Biochemist: The target is a GUN4-like domain-containing protein from Cyanobacteriota, with this sequence: MKTVIPHESTYQTLEDLLVVQQWKEADEETGRILLQLSDRASEGYINKSHALAIPTSDLQWLDRLWREHSYNHFGFSIQQQIWNLSYQNYAEFGQRVGWRSQEIWLDYDRLTFSLEAPLGHLPVAKLLIPVGDHPCFSFVLGTWRIALLSRRDL

The starting minibinder is: MTEERRRRLRALLARLGRLLPRFIAALEIAEANPGEPEANERRIFRVARRMKNAIDRMSEILIQAEVDQ

This is the structural model for those sequences.
Amino acid sequence: MKTVIPHESTYQTLEDLLVVQQWKEADEETGRILLQLSDRASEGYINKSHALAIPTSDLQWLDRLWREHSYNHFGFSIQQQIWNLSYQNYAEFGQRVGWRSQEIWLDYDRLTFSLEAPLGHLPVAKLLIPVGDHPCFSFVLGTWRIALLSRRDL
Amino acid sequence: MTEERRRRLRALLARLGRLLPRFIAALEIAEANPGEPEANERRIFRVARRMKNAIDRMSEILIQAEVDQ
Repeated sequence: MKTVIPHESTYQTLEDLLVVQQWKEADEETGRILLQLSDRASEGYINKSHALAIPTSDLQWLDRLWREHSYNHFGFSIQQQIWNLSYQNYAEFGQRVGWRSQEIWLDYDRLTFSLEAPLGHLPVAKLLIPVGDHPCFSFVLGTWRIALLSRRDL
Repeated sequence: MTEERRRRLRALLARLGRLLPRFIAALEIAEANPGEPEANERRIFRVARRMKNAIDRMSEILIQAEVDQ
């Protein structure tokens, strides 16, 4: 019977950042939202099962926010189209969206946080895995991203 | 997992095995030469970057193997 969707308070910061085109901050906030939706904020990362369990309405709202504020340049659904065009080759996908160049996956801070980036470059949805005392980002952290991009409700 | 993927993973593991002693040696040189912080950092980070790239390639192979299942 509870029909209140938490999207207004959950997504307010992300929407504010997208309106002012703070792309890097918006991407980091997207990662935080994925952790919140999965109840994984204390762990800092999600797995394949968590990605598959994100409610459809939240996934579609995240995608809509990114698409509408980037003139359809960014968004999970844009990345899904590129993933499909990559014939399920993750290295090819990474190269097309600009995360991988010359067989090297780029460091997060070397990404292009502007509309001049390749189509589908954002959101990365930065999640950090602890390595000792240092949180580390990786594009090849498990298969959660591919699971998300393979969802038919995008 | 295909035999080609196993071969590639073994080659990457062998590369990491060769890089680890070089990383340890870079740390030992830094300990012995505390007055050369820029040279020490360059030496350490060069090896660390190569190790990271090898790990990323291994992870990419594993992701692709799961996708292909």

Structural biologist: All structures and effects on binding here are computed predictions, not measurements.

Biochemist: Binder Asn53, in helix 2, only grazes target Ile104. Does asparagine 53 to histidine reduce affinity?

Structural biologist: No, predicted affinity seems steady, so the starting design remains the incumbent. Histidine rests against Ile104, but binder Arg57 nears the target's like-charged Arg100, perhaps offsetting that contact.

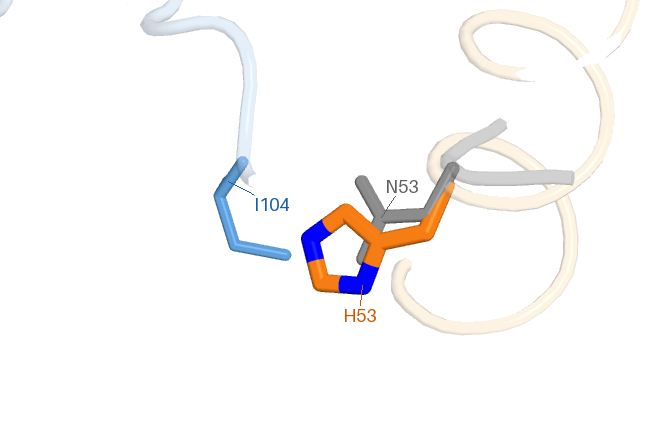
Asparagine 53 to histidine beside Ile104, with the old side chain gray, the new one orange and the target blue. These views use one predicted model apiece and draw its polar contacts as dashes; some don't hold up in repeat predictions, and the text doesn't count them.

Biochemist: Binder Ile63 nestles against target Tyr90, Val140, Gly142 and Thr143, while its neighbour Gln64 hydrogen-bonds to the target backbone at Gln88 and Tyr90. Would changing isoleucine 63 and glutamine 64 to aspartate mature affinity?

Structural biologist: No, predicted affinity erodes severely, and the mutant cannot be placed reliably. Burying charge against a largely nonpolar patch is probably costly.

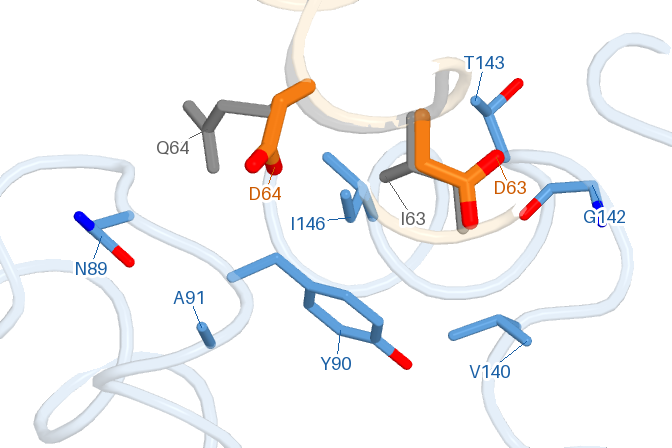
Isoleucine 63 and glutamine 64 to aspartate, overlaid on the earlier pose near target Tyr90 and Val140.

Biochemist: Sort isoleucine 63 and glutamine 64 to asparagine, at those same contacts: stronger binder, weaker binder or no change?

Structural biologist: A far weaker binder in the prediction, with no dependable pose. Asparagine is neutral, so lost hydrophobic packing or shortened hydrogen-bonding reach may explain both double mutants better than charge alone.

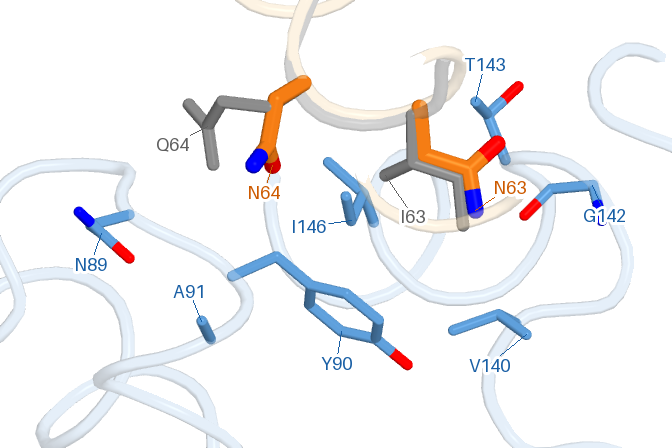
Isoleucine 63 and glutamine 64 to asparagine, overlaid on the earlier pose near target Tyr90 and Val140.

Biochemist: Does asparagine 53 to tyrosine, where the binder brushes target Ile104, make a weaker binder?

Structural biologist: No, modelled binding is essentially unchanged, and the edit is left out. Tyrosine meets Ile104, and binder Asp56 and Ser59 gain contacts with target Trp105 and Leu141 respectively, apparently to little benefit.

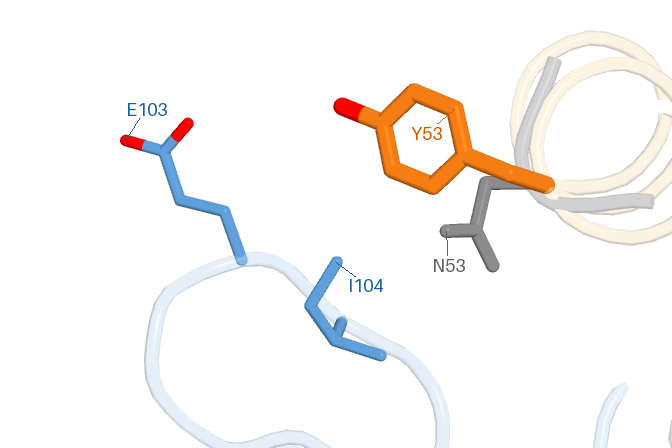
Asparagine 53 to tyrosine near target Glu103 and Ile104.

Biochemist: Binder Arg57 skims target Glu103, and binder Val67 sits against target Trp83, Gln88 and Ile146. Does arginine 57 to glutamine with valine 67 to alanine reduce affinity?

Structural biologist: Yes, predicted affinity falls sharply, and the pose becomes uncertain. Alanine may be too small to fill valine's place, though the two edits aren't separated.

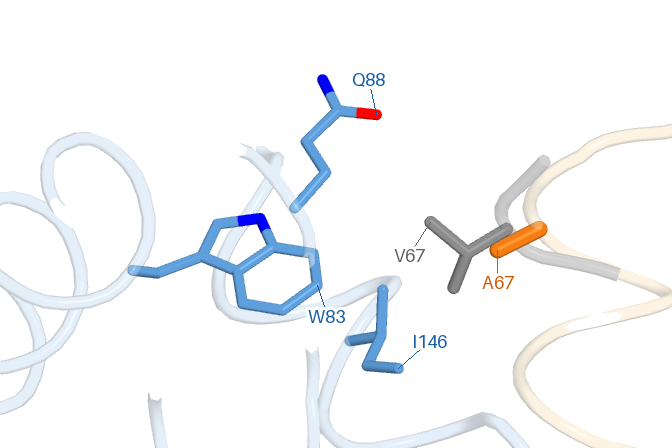
Valine 67 to alanine, overlaid on the earlier pose beside target Trp83, Gln88 and Ile146.

Biochemist: Take that same valine and the backbone-binding glutamine. Would glutamine 64 to threonine with valine 67 to tryptophan mature affinity?

Structural biologist: No, computed affinity erodes badly, with no convincing placement. Threonine may fall short of the target backbone, and tryptophan may overcrowd the site.

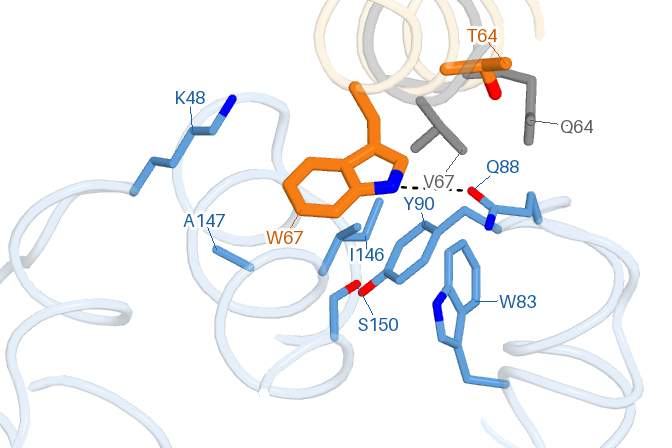
Valine 67 to tryptophan and glutamine 64 to threonine near target Trp83, Gln88, Tyr90 and Ile146.

Biochemist: Binder Glu60 touches the target's Ala91, forms a salt bridge with its Arg100 and hydrogen-bonds to its Trp105. Is glutamate 60 to alanine stronger, weaker or no change?

Structural biologist: Much weaker, by prediction, and no reliable pose emerges. This single edit suggests that glutamate is an anchor, since a methyl group can make neither polar interaction.

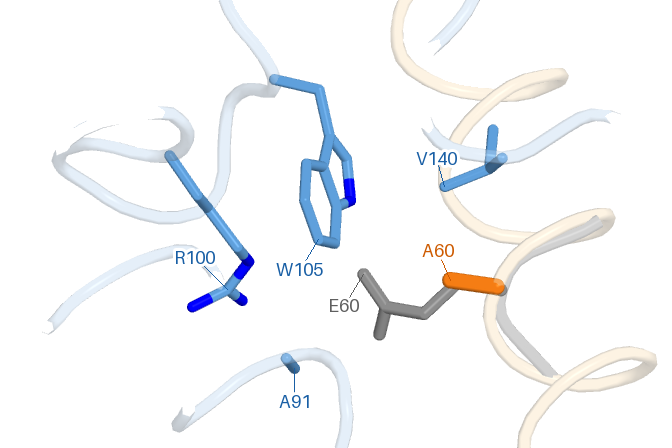
Glutamate 60 to alanine among target Ala91, Arg100 and Trp105.

Biochemist: Binder Asn53 hardly reaches target Ile104, and binder Met58 has no persistent target contact. Does asparagine 53 to arginine with methionine 58 to isoleucine weaken binding?

Structural biologist: No, predicted binding is stronger, and this mutant becomes the incumbent. Arg53 lies against Ile104, while Ile58 stays off the target. Binder Asp56, Ser59 and Ile63 gain packing with target Trp105, Leu141 and Ile146 respectively. The helix may seat better, but neither edit alone can be credited.

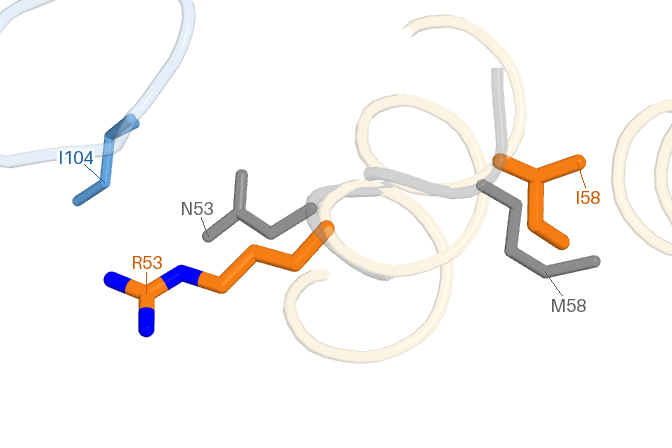
Asparagine 53 to arginine and methionine 58 to isoleucine, with target Ile104.

Biochemist: Binder Arg53 now touches target Ile104, and binder Glu60 holds target Arg100 and Trp105. Does arginine 53 to glutamate with glutamate 60 to isoleucine reduce affinity?

Structural biologist: Yes, a large decrease is predicted. Glu53 loses the contact, while Ile60 meets target Tyr90, Trp105 and Leu141. Nonpolar packing probably cannot replace the salt bridge and hydrogen bond, although the charge reversal at 53 may contribute.

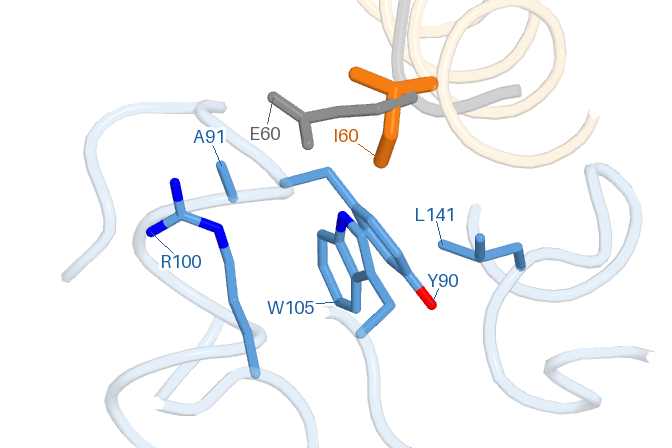
Glutamate 60 to isoleucine among target Tyr90, Arg100, Trp105 and Leu141.

Biochemist: Binder Ile55 leans on target Phe137, and binder Glu66 pairs with target Lys48. Would isoleucine 55 to methionine with glutamate 66 to aspartate mature affinity?

Structural biologist: No, it erodes predicted affinity. Asp66 keeps the salt bridge and touches target Thr143, but Met55 makes no lasting contact, so lost packing there is a plausible cause.

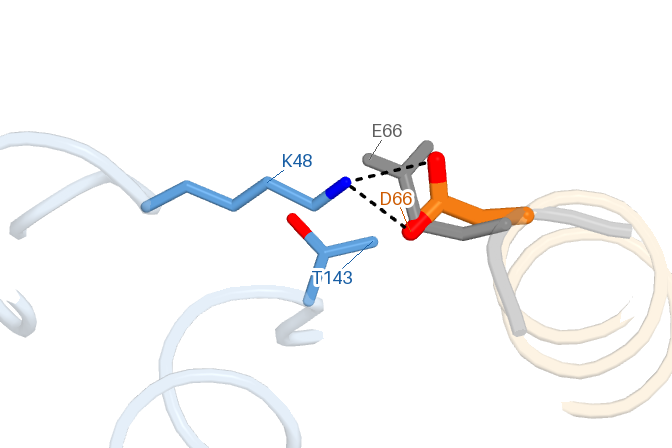
Glutamate 66 to aspartate beside target Lys48 and Thr143.

Biochemist: Binder Lys52 forms a salt bridge with the target's Asp107 and touches its Phe137. Which bin takes lysine 52 to arginine: stronger, weaker or no change?

Structural biologist: No appreciable change is predicted, so lysine stays. Arginine drops the Phe137 contact but preserves the salt bridge, which may suffice in this pose.

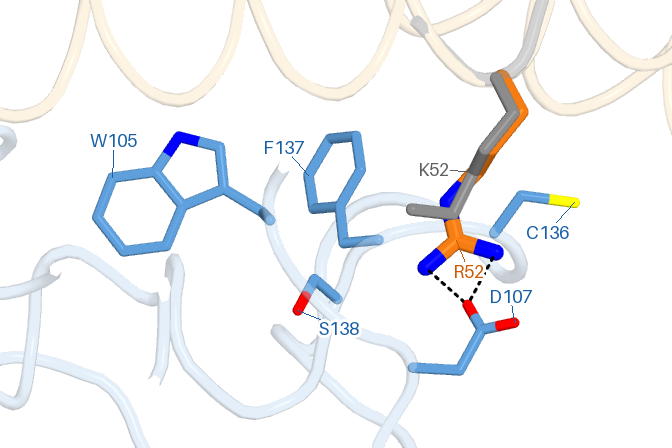
Lysine 52 to arginine near target Asp107 and Phe137.

Biochemist: Binder Leu16, in helix 1, has no regular partner on the target. Does leucine 16 to tyrosine make a weaker binder?

Structural biologist: No, expected binding is about the same, and leucine stays. Tyrosine doesn't engage the target either, which probably explains the tolerance.

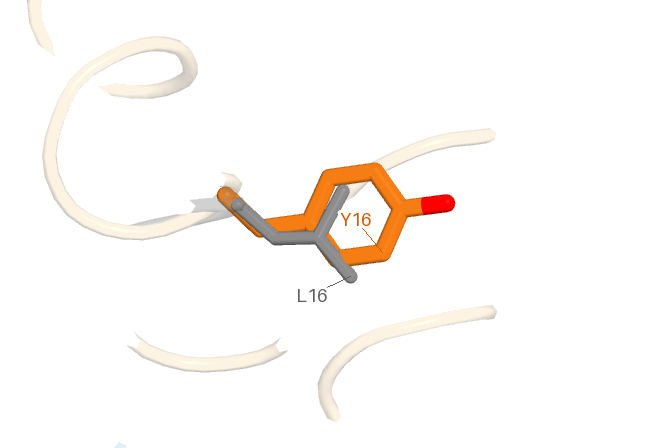
Leucine 16 to tyrosine, with no target residue close enough to draw.

Biochemist: Binder Pro21 contacts target Phe137, and binder Asp56 contacts target Trp105 and Leu141. Does proline 21 to arginine with aspartate 56 to glycine reduce affinity?

Structural biologist: Yes, modelled affinity drops steeply. Arg21 disengages, Gly56 only brushes its partners, and the pose shifts. Binder Ser59 trades target Leu141 for Cys136, binder Ile63 loses target Ile146, and binder Glu66 gains target Thr143. Lost packing could be responsible, and glycine may also loosen the helix.

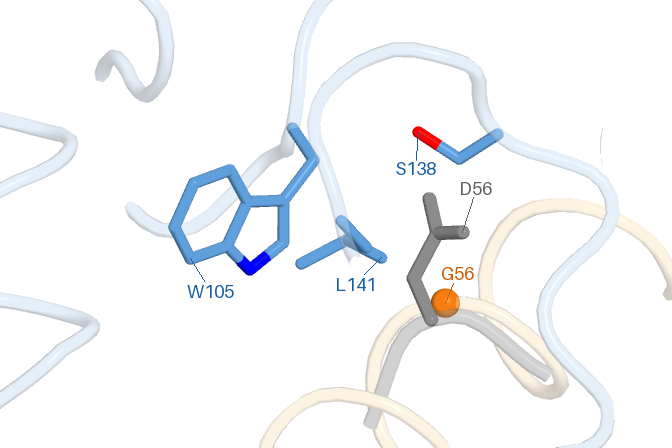
Aspartate 56 to glycine near target Trp105, Ser138 and Leu141.

Biochemist: Binder Glu31, in helix 1, makes no sustained target contact. Would glutamate 31 to arginine mature affinity?

Structural biologist: Yes, it matures predicted affinity and joins the incumbent. Arg31 also stays off the target, yet the pose shifts. Binder Leu13 and Ile55 reach target Val131, while binder Asp56 and Ser59 leave target Leu141. Binder Lys52 exchanges its salt bridge for a hydrogen bond to the backbone of target Phe137. The contacts don't explain how the edit brings this about.

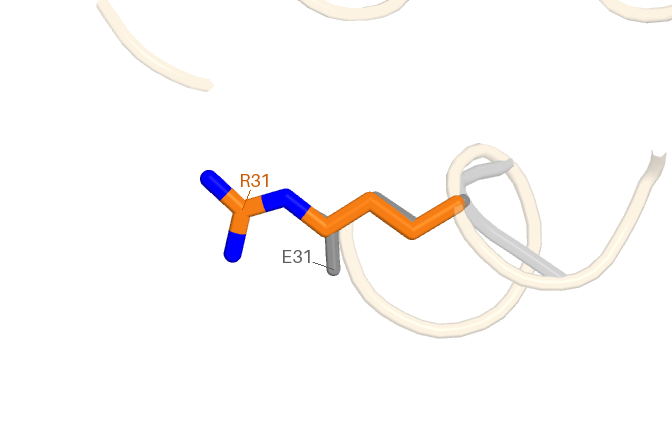
Glutamate 31 to arginine, with the old binder overlaid on the new pose and no target residue close enough to draw.

Biochemist: Besides that backbone bond, binder Lys52 now touches target Cys136. How would you sort lysine 52 to leucine?

Structural biologist: As a weaker binder in the prediction. Leucine keeps neither contact, probably because it is shorter and its side chain cannot donate a hydrogen bond.

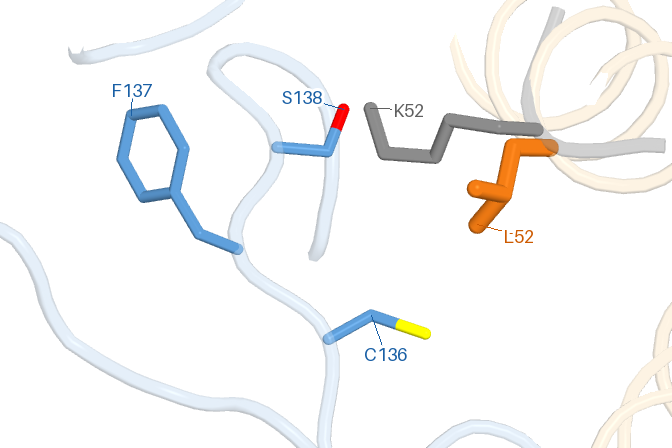
Lysine 52 to leucine near target Cys136, Phe137 and Ser138.

Biochemist: Binder Gln64 still bonds to the target backbone at Gln88 and Tyr90. Does glutamine 64 to isoleucine make a weaker binder?

Structural biologist: Yes, it is predicted to be weaker. Ile64 finds no stable partner. Binder Glu60 gains target Val140, but binder Asp56, Ile63 and Val67 lose target Trp105, Ile146 and Trp83 respectively. Glutamine's amide seems to hold the helix in position for its neighbours.

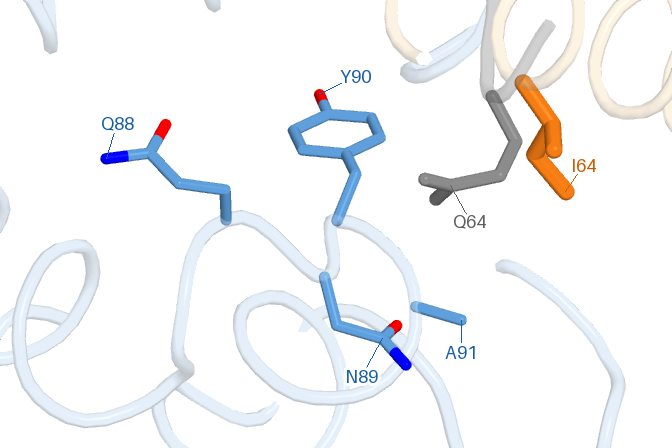
Glutamine 64 to isoleucine near target Gln88 and Tyr90.

Biochemist: Which design comes out best overall?

Structural biologist: The one carrying glutamate 31 to arginine, asparagine 53 to arginine and methionine 58 to isoleucine. It is predicted to bind far better than the start, with a confidently modelled interface. Its sequence is: MTEERRRRLRALLARLGRLLPRFIAALEIARANPGEPEANERRIFRVARRMKRAIDRISEILIQAEVDQ

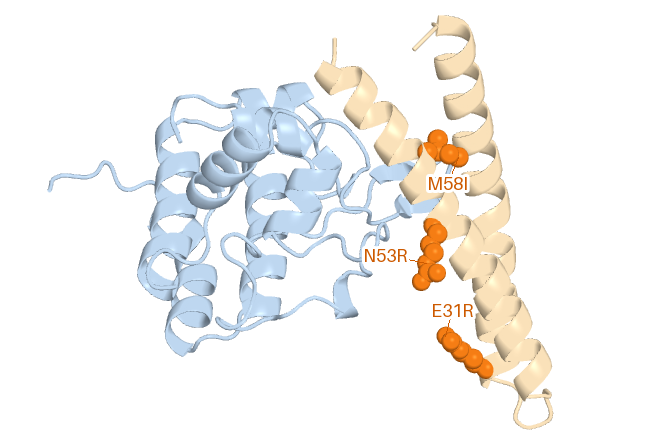
The final complex, with the target pale blue, the binder pale orange and side chains that differ from the start as orange spheres.

Biochemist: What does this target want from a binder?

Structural biologist: The predictions favor a helix that combines polar anchors with well-fitted hydrophobic side chains. Single edits support glutamate at 60 for target Arg100 and Trp105, glutamine at 64 for the target backbone at Gln88 and Tyr90, and a long, positive hydrogen-bond donor at 52. Paired edits suggest, less directly, isoleucine at 63 against target Tyr90 and Ile146, valine at 67 against target Trp83, isoleucine at 55, and aspartate at 56, which ends up hydrogen-bonded to target Ser138.

Helix 1 adds nonpolar packing, with binder Leu13 on target Val131 and binder Leu20 and Pro21 on target His134. The predictions also favor binder Arg31, and Arg53 together with Ile58, for less certain reasons. They disfavor replacing the polar anchors with nonpolar residues and, with the caution due to paired edits, short polar residues at 63, much smaller or larger ones at 67, and glycine at 56.